# A Minibinder for the Anaerobic Ribonucleoside-Triphosphate Reductase-Activating Protein

A phenylalanine held out on a surface loop is the most distinctive feature of this site. Around it lie a valine, an isoleucine and a proline, which favor nonpolar contact, and aspartates, arginines and a histidine, which can pair with charged or polar partners. The target is the anaerobic ribonucleoside-triphosphate reductase-activating protein from a member of the Bacillota, possibly one domain of it. The binder is a 79-residue minibinder that uses two helices.

Target sequence: MKIRLAGIVTDSFVDGPGIRATIFAQGCPHRCAGCHNPHTHDPLGGVEMELEAVLAEIGRARHIQGVTFSGGEPFEQAQAFAELARRLKTKDTHLVIYSGYTFETLYARSRSDGAVFDLLSLADWLVDGPYVESLRDLSLPFRGSRNQRILLCKESMAAGRALQAMA

Starting design: QKRHRHGRRFFRSAGLRRELKKEFREIVKGLIELLDKVEDNEELSPEIKRQMKKEILEIFNPMRKIYRAFVRLFQRRHR

Here is the predicted structure of the unmutated complex.
Amino acid sequence: MKIRLAGIVTDSFVDGPGIRATIFAQGCPHRCAGCHNPHTHDPLGGVEMELEAVLAEIGRARHIQGVTFSGGEPFEQAQAFAELARRLKTKDTHLVIYSGYTFETLYARSRSDGAVFDLLSLADWLVDGPYVESLRDLSLPFRGSRNQRILLCKESMAAGRALQAMA
Amino acid sequence: QKRHRHGRRFFRSAGLRRELKKEFREIVKGLIELLDKVEDNEELSPEIKRQMKKEILEIFNPMRKIYRAFVRLFQRRHR
């Protein structure tokens, strides 16, 4: 199975708690004003990789405390990211997902899209919502704007509503 | 490390300085090297290694807060 990526960073301290391996999806439909990575918007950009190669890169990171899916938009490749998440969860890896969609949008999609359902069901945290420049607040942990949330993803799926991990 | 090719998490700002990124990258590198030295030490017990690694990893939380404070300052542009 293949996945299209903008990059892999194995020592990120800004994409979730601790040091993480961050997997940056290629392709993003959101077009947020002030986006830091506009080159991730093109769904035909980046590099296509085998999932085994991605897992090998993650496995070479010695001190990571978890994995973060970010990028462009991971849910535009929900099937590939769900499979990557399944492989990571065989080792109980802490998983954070960044999405420009809200939980409510993704939850509604999950009722008719099994890959979206699976990916949401495997994540520990969901950092949801588009970056909104007029709501910029750089004092927020792991977020860029006040509309974004850090959610207990599995618990939110079970409850059918967004449950915040922190304010 | 390929961090600057994938620097997606740094907010774009005319006030963000190349030297600020470089300084934080060097700190991260040094902490990772320290983690390597702890893990690879043949005289430390597994319990002591676990405790030392935990303390080193906890440094990233306040470091992240400091990094964000600098980003805010540079974005205000001498106000």

The loop phenylalanine is Phe13. Near it are the target's Asp11, Val14 and Ile19, with Arg62 and His63 to one side and the stretch from Arg136 to Phe142 to the other. Structures and outcomes alike are computed from modeled complexes, not measured. The starting design has no reliable predicted pose, so its own contacts cannot be described. Each design below is compared with the incumbent, the best design so far.

## 1. K21F + E39D

Both positions are on the binder's first helix. Lys21 becomes phenylalanine and Glu39 becomes the shorter acid aspartate. With no trustworthy starting pose, neither old residue has a known partner. What might the pair do?

Predicted affinity is higher, and the design becomes the incumbent. Phe21 now rests against the target's Phe13 and Val14, while Asp39 forms a salt bridge with the target's Arg62. A nonpolar ring probably suits Phe13 and Val14 better than a charged lysine, though the two substitutions are not separated here.

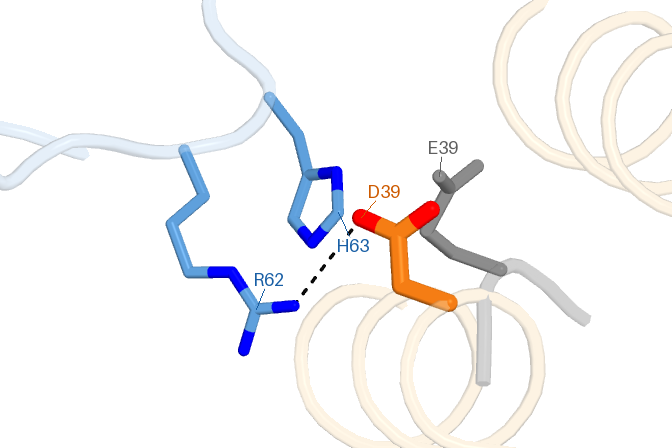
Close-up of E39D near the target's Arg62 and His63, with the old side chain in gray, the new one in orange and the target's residues in blue. In every panel, a dashed line is a polar contact in that particular model; the text follows the consensus of the predictions, so the two can differ.

## 2. R68Y

Arg68, on the second helix, lies against the target's Pro141. How does tyrosine compare there?

Predicted binding is stronger, and Tyr68 is carried forward. It contacts the target's Ser139 and Pro141, and its side chain hydrogen-bonds to the backbone of Phe142. The pose also shifts, and the binder's Gln75 gains a hydrogen bond to the backbone of Leu138. A likely reason is that an uncharged, largely nonpolar side chain suits this stretch better than a charged one.

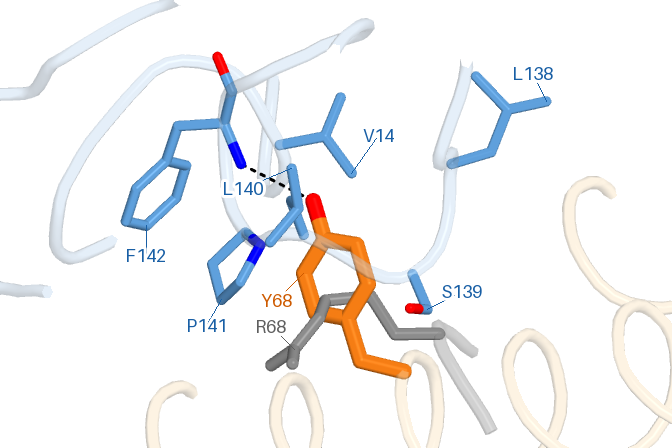
Close-up of R68Y with the target's Val14, Leu138, Ser139, Leu140, Pro141 and Phe142.

## 3. D39W + Q75S

In the incumbent, Asp39 forms a salt bridge with the target's Arg62. Gln75, near the end of the second helix, touches and hydrogen-bonds to Asp137 and also hydrogen-bonds to the backbone of Leu138. What happens when the first becomes tryptophan and the second serine?

Predicted affinity is much lower, and the incumbent stays. The model no longer gives a dependable pose, so no new contacts can be read. Tryptophan cannot replace the acid's charge opposite Arg62, which may contribute, but the shorter serine changed at the same time and the blame cannot be divided.

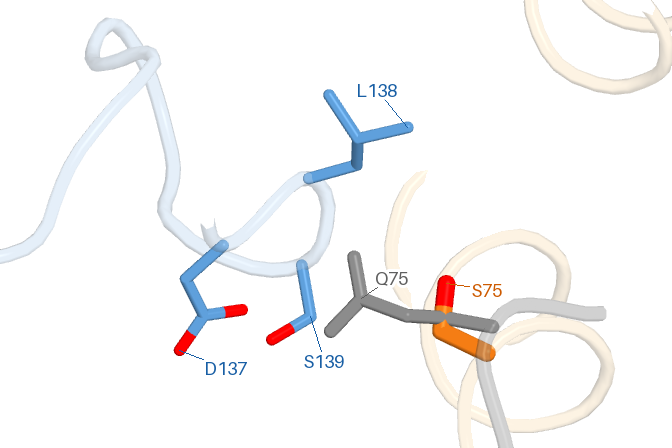
Close-up of Q75S with the target's Asp137, Leu138 and Ser139.

## 4. I32N + R72E

Ile32, on the first helix, makes only light contact with the target's Asp11, Ile19 and His63. Arg72, on the second, lies against Ser139. Would asparagine and glutamate serve better?

Predicted binding is weaker, so the design is set aside. Glu72 does gain a salt bridge with the target's Arg136, and contact with Leu138, while Asn32 keeps the same light contacts. The pose shifts, however. Phe60, Tyr68 and Gln75 of the binder pick up new contacts, but Phe21 comes away from Phe13 and Val14. Losing that nonpolar contact may outweigh the new charge pair.

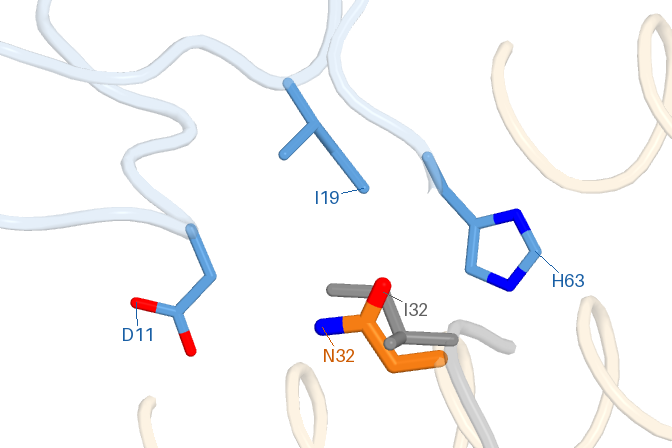
Close-up of I32N with the target's Asp11, Ile19 and His63.

## 5. F24A

Phe24, on the first helix, sits against the target's Phe13. Can alanine do the same work?

Predicted affinity is lower, and Phe24 remains in the incumbent. Ala24 still reaches Phe13, but the binder's Arg64 loses its own contact with that residue. As this is a single substitution, the result belongs to position 24: a small methyl group probably covers less of Phe13 than an aromatic ring does.

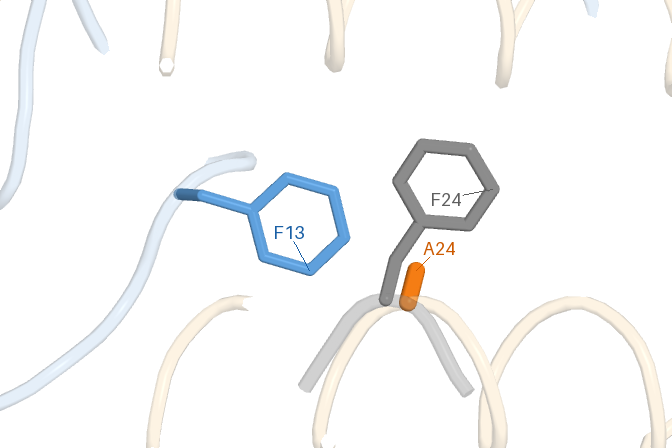
Close-up of F24A with the target's Phe13.

## 6. I32Y + L35T

Ile32 lightly touches the target's Asp11, Ile19 and His63, and Leu35, further along the first helix, packs against His63. What if they become tyrosine and threonine?

The drop in predicted binding is large, and the incumbent is kept. No dependable pose remains, so neither new residue has a contact to report. Both replacements add a hydroxyl group where the side chain had been wholly nonpolar, which may disfavor this part of the interface. Which of the two matters more is unresolved.

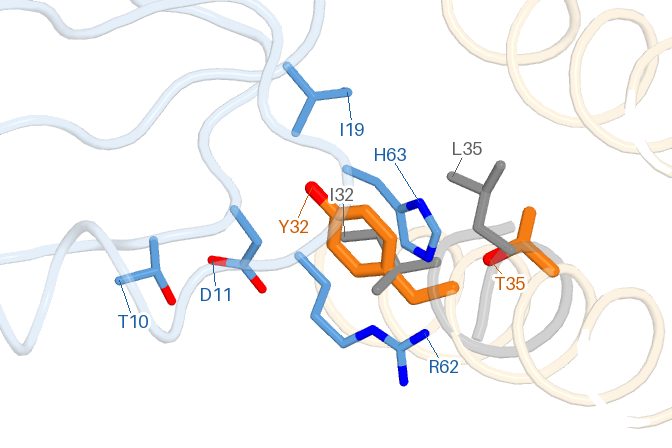
Close-up of I32Y + L35T with the target's Thr10, Asp11, Ile19, Arg62 and His63.

## 7. A14E + R72K

Ala14, on the first helix, has no lasting contact with the target, while Arg72 lies against Ser139. How does the design fare with glutamate at 14 and lysine at 72?

Predicted affinity is higher, and this design is the new incumbent. Glu14 forms a salt bridge with the target's Arg136. Lys72 keeps the contact with Ser139, and Tyr68 now also touches Leu140. The new pairing of opposite charges is a plausible source of the gain, although the lysine arrived with it.

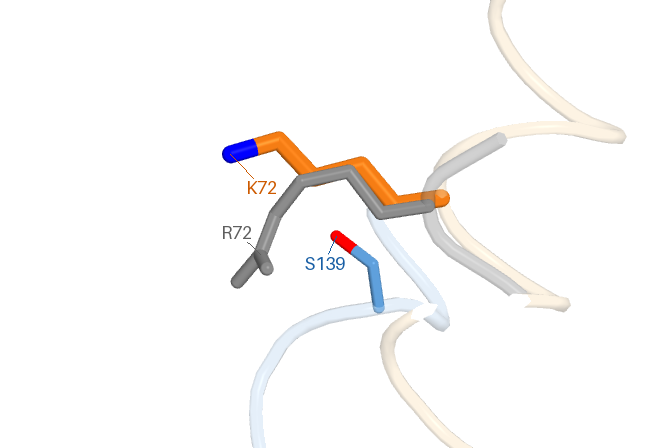
Close-up of R72K with the target's Ser139.

## 8. H4Q

His4, in the loop before the first helix, comes only loosely near the target's Asn37. Does glutamine change anything?

Predicted binding is essentially unchanged, and the incumbent stays. Gln4 has no steady partner. The pose shifts and Gln75 gives up its packing against Asp137, yet the prediction does not move. Position 4 probably lies too far out to contribute much.

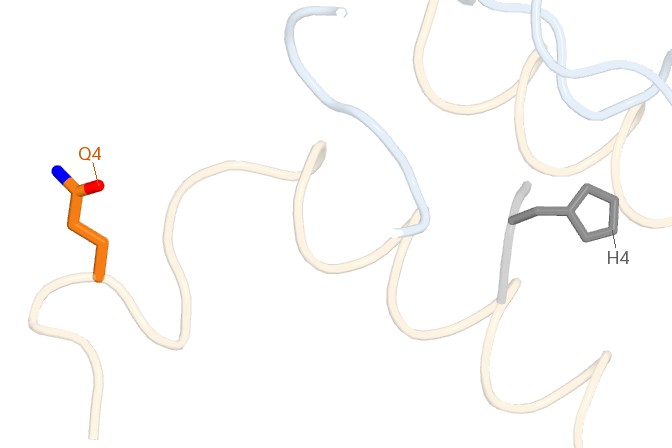
Close-up of H4Q, with the old binder laid onto the new pose and no target residue close enough to be drawn.

## 9. E58A + F60V

On the second helix, Glu58 has no steady contact with the target, while Phe60 packs against Ile19. What follows from alanine at 58 and valine at 60?

The design has higher predicted affinity and takes over as the incumbent. Val60 touches the target's Gly18 as well as Ile19, and Ala58 remains without a partner. In the shifted pose, the binder's Arg25, Val28 and Lys29 all come against Asp11, while Gln75 loses its packing on Asp137. The smaller valine may let the helices settle closer to this loop, but the pair was tested together.

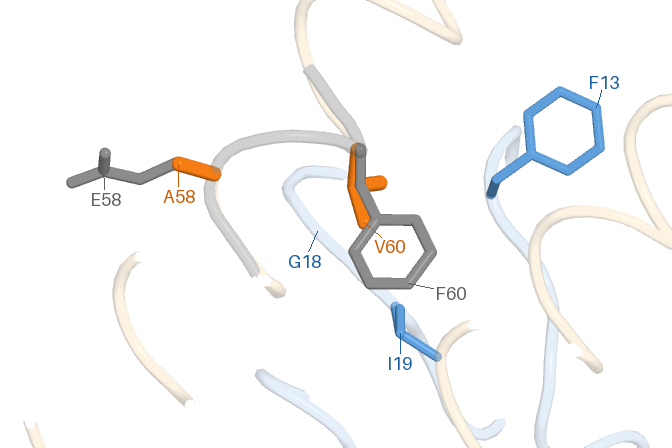
Close-up of F60V + E58A with the target's Phe13, Gly18 and Ile19.

## 10. H6Q + K29R

His6, in the leading loop, touches nothing steadily. Lys29, on the first helix, lies against the target's Asp11. Would glutamine and arginine improve on them?

Predicted affinity stays level, so the incumbent is retained. Arg29 forms a salt bridge with Asp11, and Gln6 remains without a contact. Since both lysine and arginine carry a positive charge, the acid at Asp11 may be served about equally well by either.

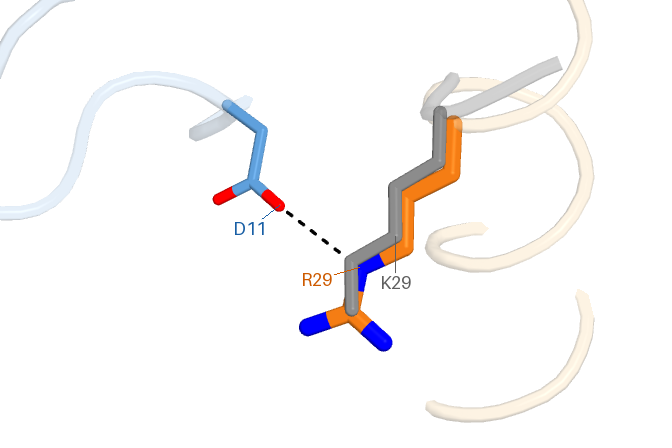
Close-up of K29R with the target's Asp11.

## 11. K2E + R3K

Lys2 and Arg3 are near the start of the chain, with no steady contact to the target. Does it matter if the first becomes glutamate and the second lysine?

There is no real change in predicted binding, and the incumbent holds. Neither new residue finds a steady partner, which is probably why even the charge reversal at position 2 has little effect.

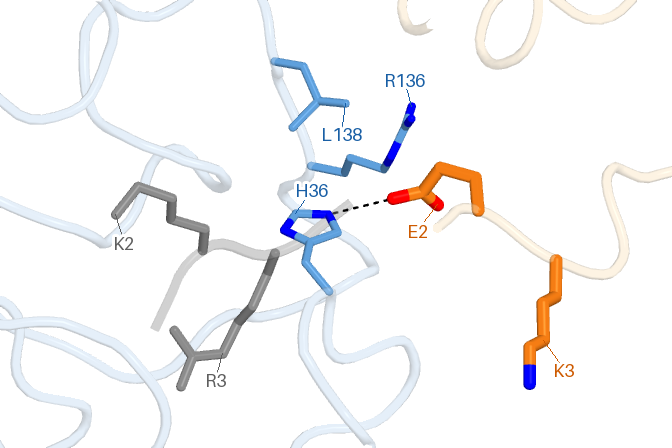
Close-up of K2E + R3K, with the old binder laid onto the new pose and the target's His36, Arg136 and Leu138.

## 12. H6T + N61H

His6 is again without a partner, and Asn61, on the second helix, only grazes the target's Gly18. What do threonine and histidine bring?

Predicted affinity is about the same, and the incumbent is unchanged. Neither new side chain has a steady contact, and the slight touch on Gly18 is gone. So light a contact probably had little to give.

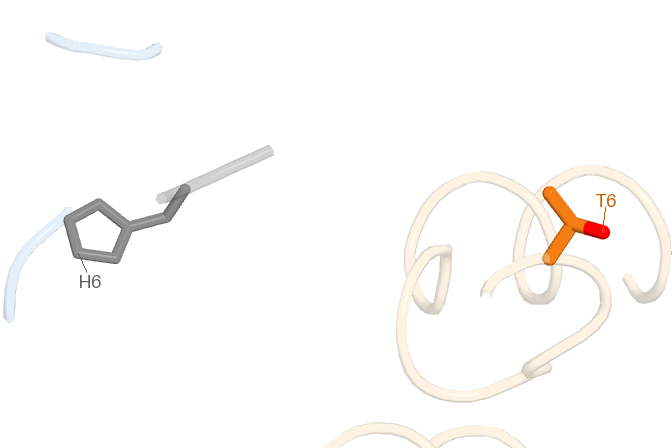
Close-up of H6T, with the old binder laid onto the new pose and no target residue close enough to be drawn.

## 13. F10W + K72N

Phe10, early in the first helix, packs against the target's Arg136, and Lys72 lies against Ser139. How do tryptophan and asparagine compare?

Predicted binding is weaker, and the design is not carried forward. Trp10 has no steady contact, Asn72 still touches Ser139, and Lys29 comes away from Asp11. These contacts do not show which substitution is responsible.

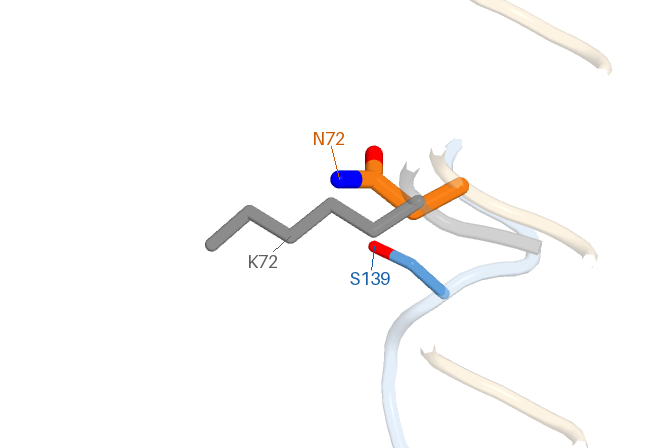
Close-up of K72N with the target's Ser139.

## 14. D39E

In the present pose, Asp39 only lightly touches the target's Arg62 and His63. Does the longer acid, glutamate, do more?

Predicted affinity does not change appreciably, and Asp39 stays. Glu39 makes the same light contacts. The two residues share a negative charge, which probably explains why they are interchangeable here.

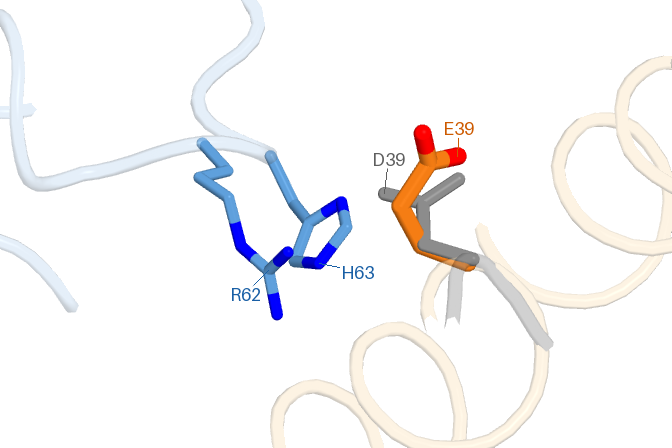
Close-up of D39E with the target's Arg62 and His63.

## 15. K2E + R25K

Lys2 has no steady contact, whereas Arg25, on the first helix, packs against the target's Asp11 and forms a salt bridge with it. Can glutamate and lysine stand in?

The prediction is again level, leaving the incumbent in place. Lys25 keeps both the packing and the salt bridge, though Lys29 loses its contact with Asp11. A positive charge at position 25 appears to be enough.

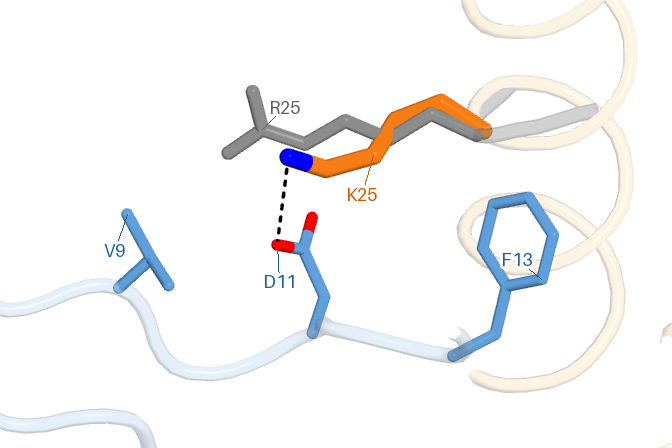
Close-up of R25K with the target's Val9, Asp11 and Phe13.

## 16. K2E + Y68L

Tyr68 packs against the target's Ser139, Leu140 and Pro141, and its side chain hydrogen-bonds to the backbone of Phe142. Lys2 remains unpartnered. What is lost if they become leucine and glutamate?

Very little, it seems: predicted binding is about equal, and the incumbent stays. Leu68 keeps all three packing contacts without the hydrogen bond, and Arg25 comes away from Asp11. Nonpolar contact probably matters more at position 68 than that hydrogen bond.

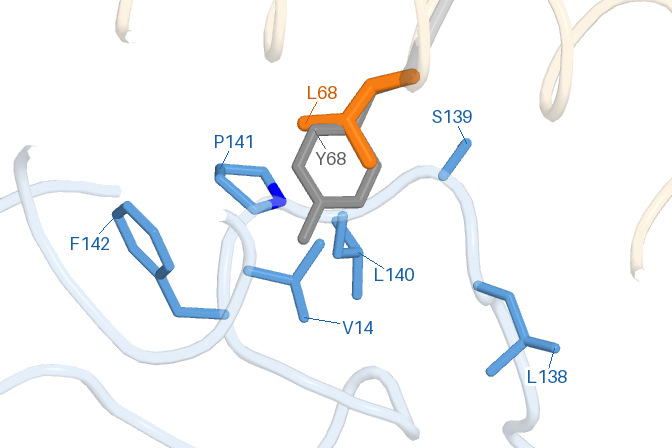
Close-up of Y68L with the target's Val14, Leu138, Ser139, Leu140, Pro141 and Phe142.

## 17. F10H + R25K

Phe10 packs against the target's Arg136, and Arg25 holds Asp11 by packing and a salt bridge. What if they become histidine and lysine?

Predicted affinity is much the same, and the incumbent is kept. His10 has no steady contact. Lys25 retains the packing and salt bridge and adds a hydrogen bond to the backbone of Asp11, while Lys29 lets go of that residue. The preserved positive charge at 25 may help keep the prediction level.

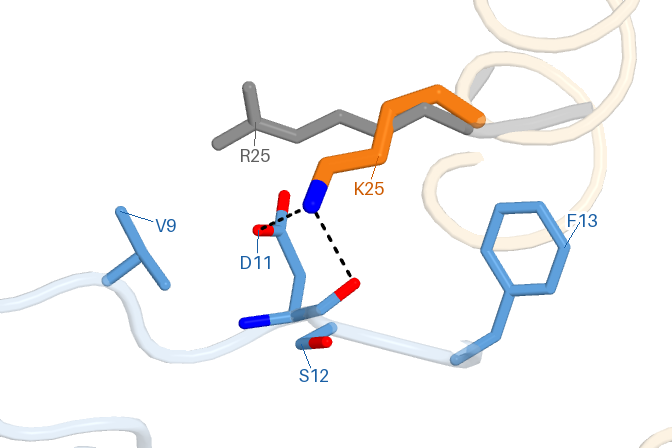
Close-up of R25K with the target's Val9, Asp11, Ser12 and Phe13.

## The best design and what this target wants

The best design overall is the one from E58A + F60V, which also carries K21F, E39D, R68Y, A14E and R72K. Its predicted affinity is far higher than that of the starting design, and its modeled pose is confident.

Final design: QKRHRHGRRFFRSEGLRRELFKEFREIVKGLIELLDKVDDNEELSPEIKRQMKKEILAIVNPMRKIYYAFVKLFQRRHR

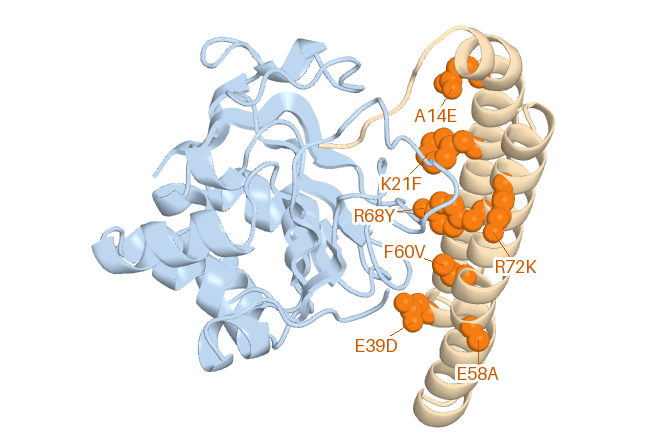
The whole final complex, with the target in pale blue, the binder in pale orange and the side chains that differ from the start as orange spheres.

The predictions favor a nonpolar, partly aromatic surface around the target's Phe13. In the final model, Phe21, Phe24, Val28, Met63 and Tyr67 all touch it, joined by Arg64. Position 24 has the clearest support, since alanine alone lowers predicted affinity. Ile32 and Leu35 are best left nonpolar, although their substitutions were tested only in pairs. Valine at 60 is favored beside Gly18 and Ile19, with the same reservation.

Charge matters at the edges. Asp11 calls for a positive side chain at 25 and 29, where lysine and arginine perform alike. Arg62 faces the acids Asp36 and Asp40, both untested, while position 39 accepts either aspartate or glutamate. Glutamate at 14 is a reasonable partner for Arg136.

Along Ser139 to Phe142, position 68 wants tyrosine or leucine rather than arginine. Lysine is the best-supported choice at 72, since glutamate and asparagine both appear in weaker pairs. Gln75 is worth keeping for its hydrogen bonds to Asp137 and the backbone of Leu138, though serine was tried only alongside D39W.

What to avoid is shrinking the ring at 24, placing polar groups at 32 and 35, or trading the acid at 39 for tryptophan, with doubt remaining wherever changes were paired. Positions 2, 3, 4, 6 and 61 have little predicted influence in the substitutions tried, so they offer little leverage for improving binding.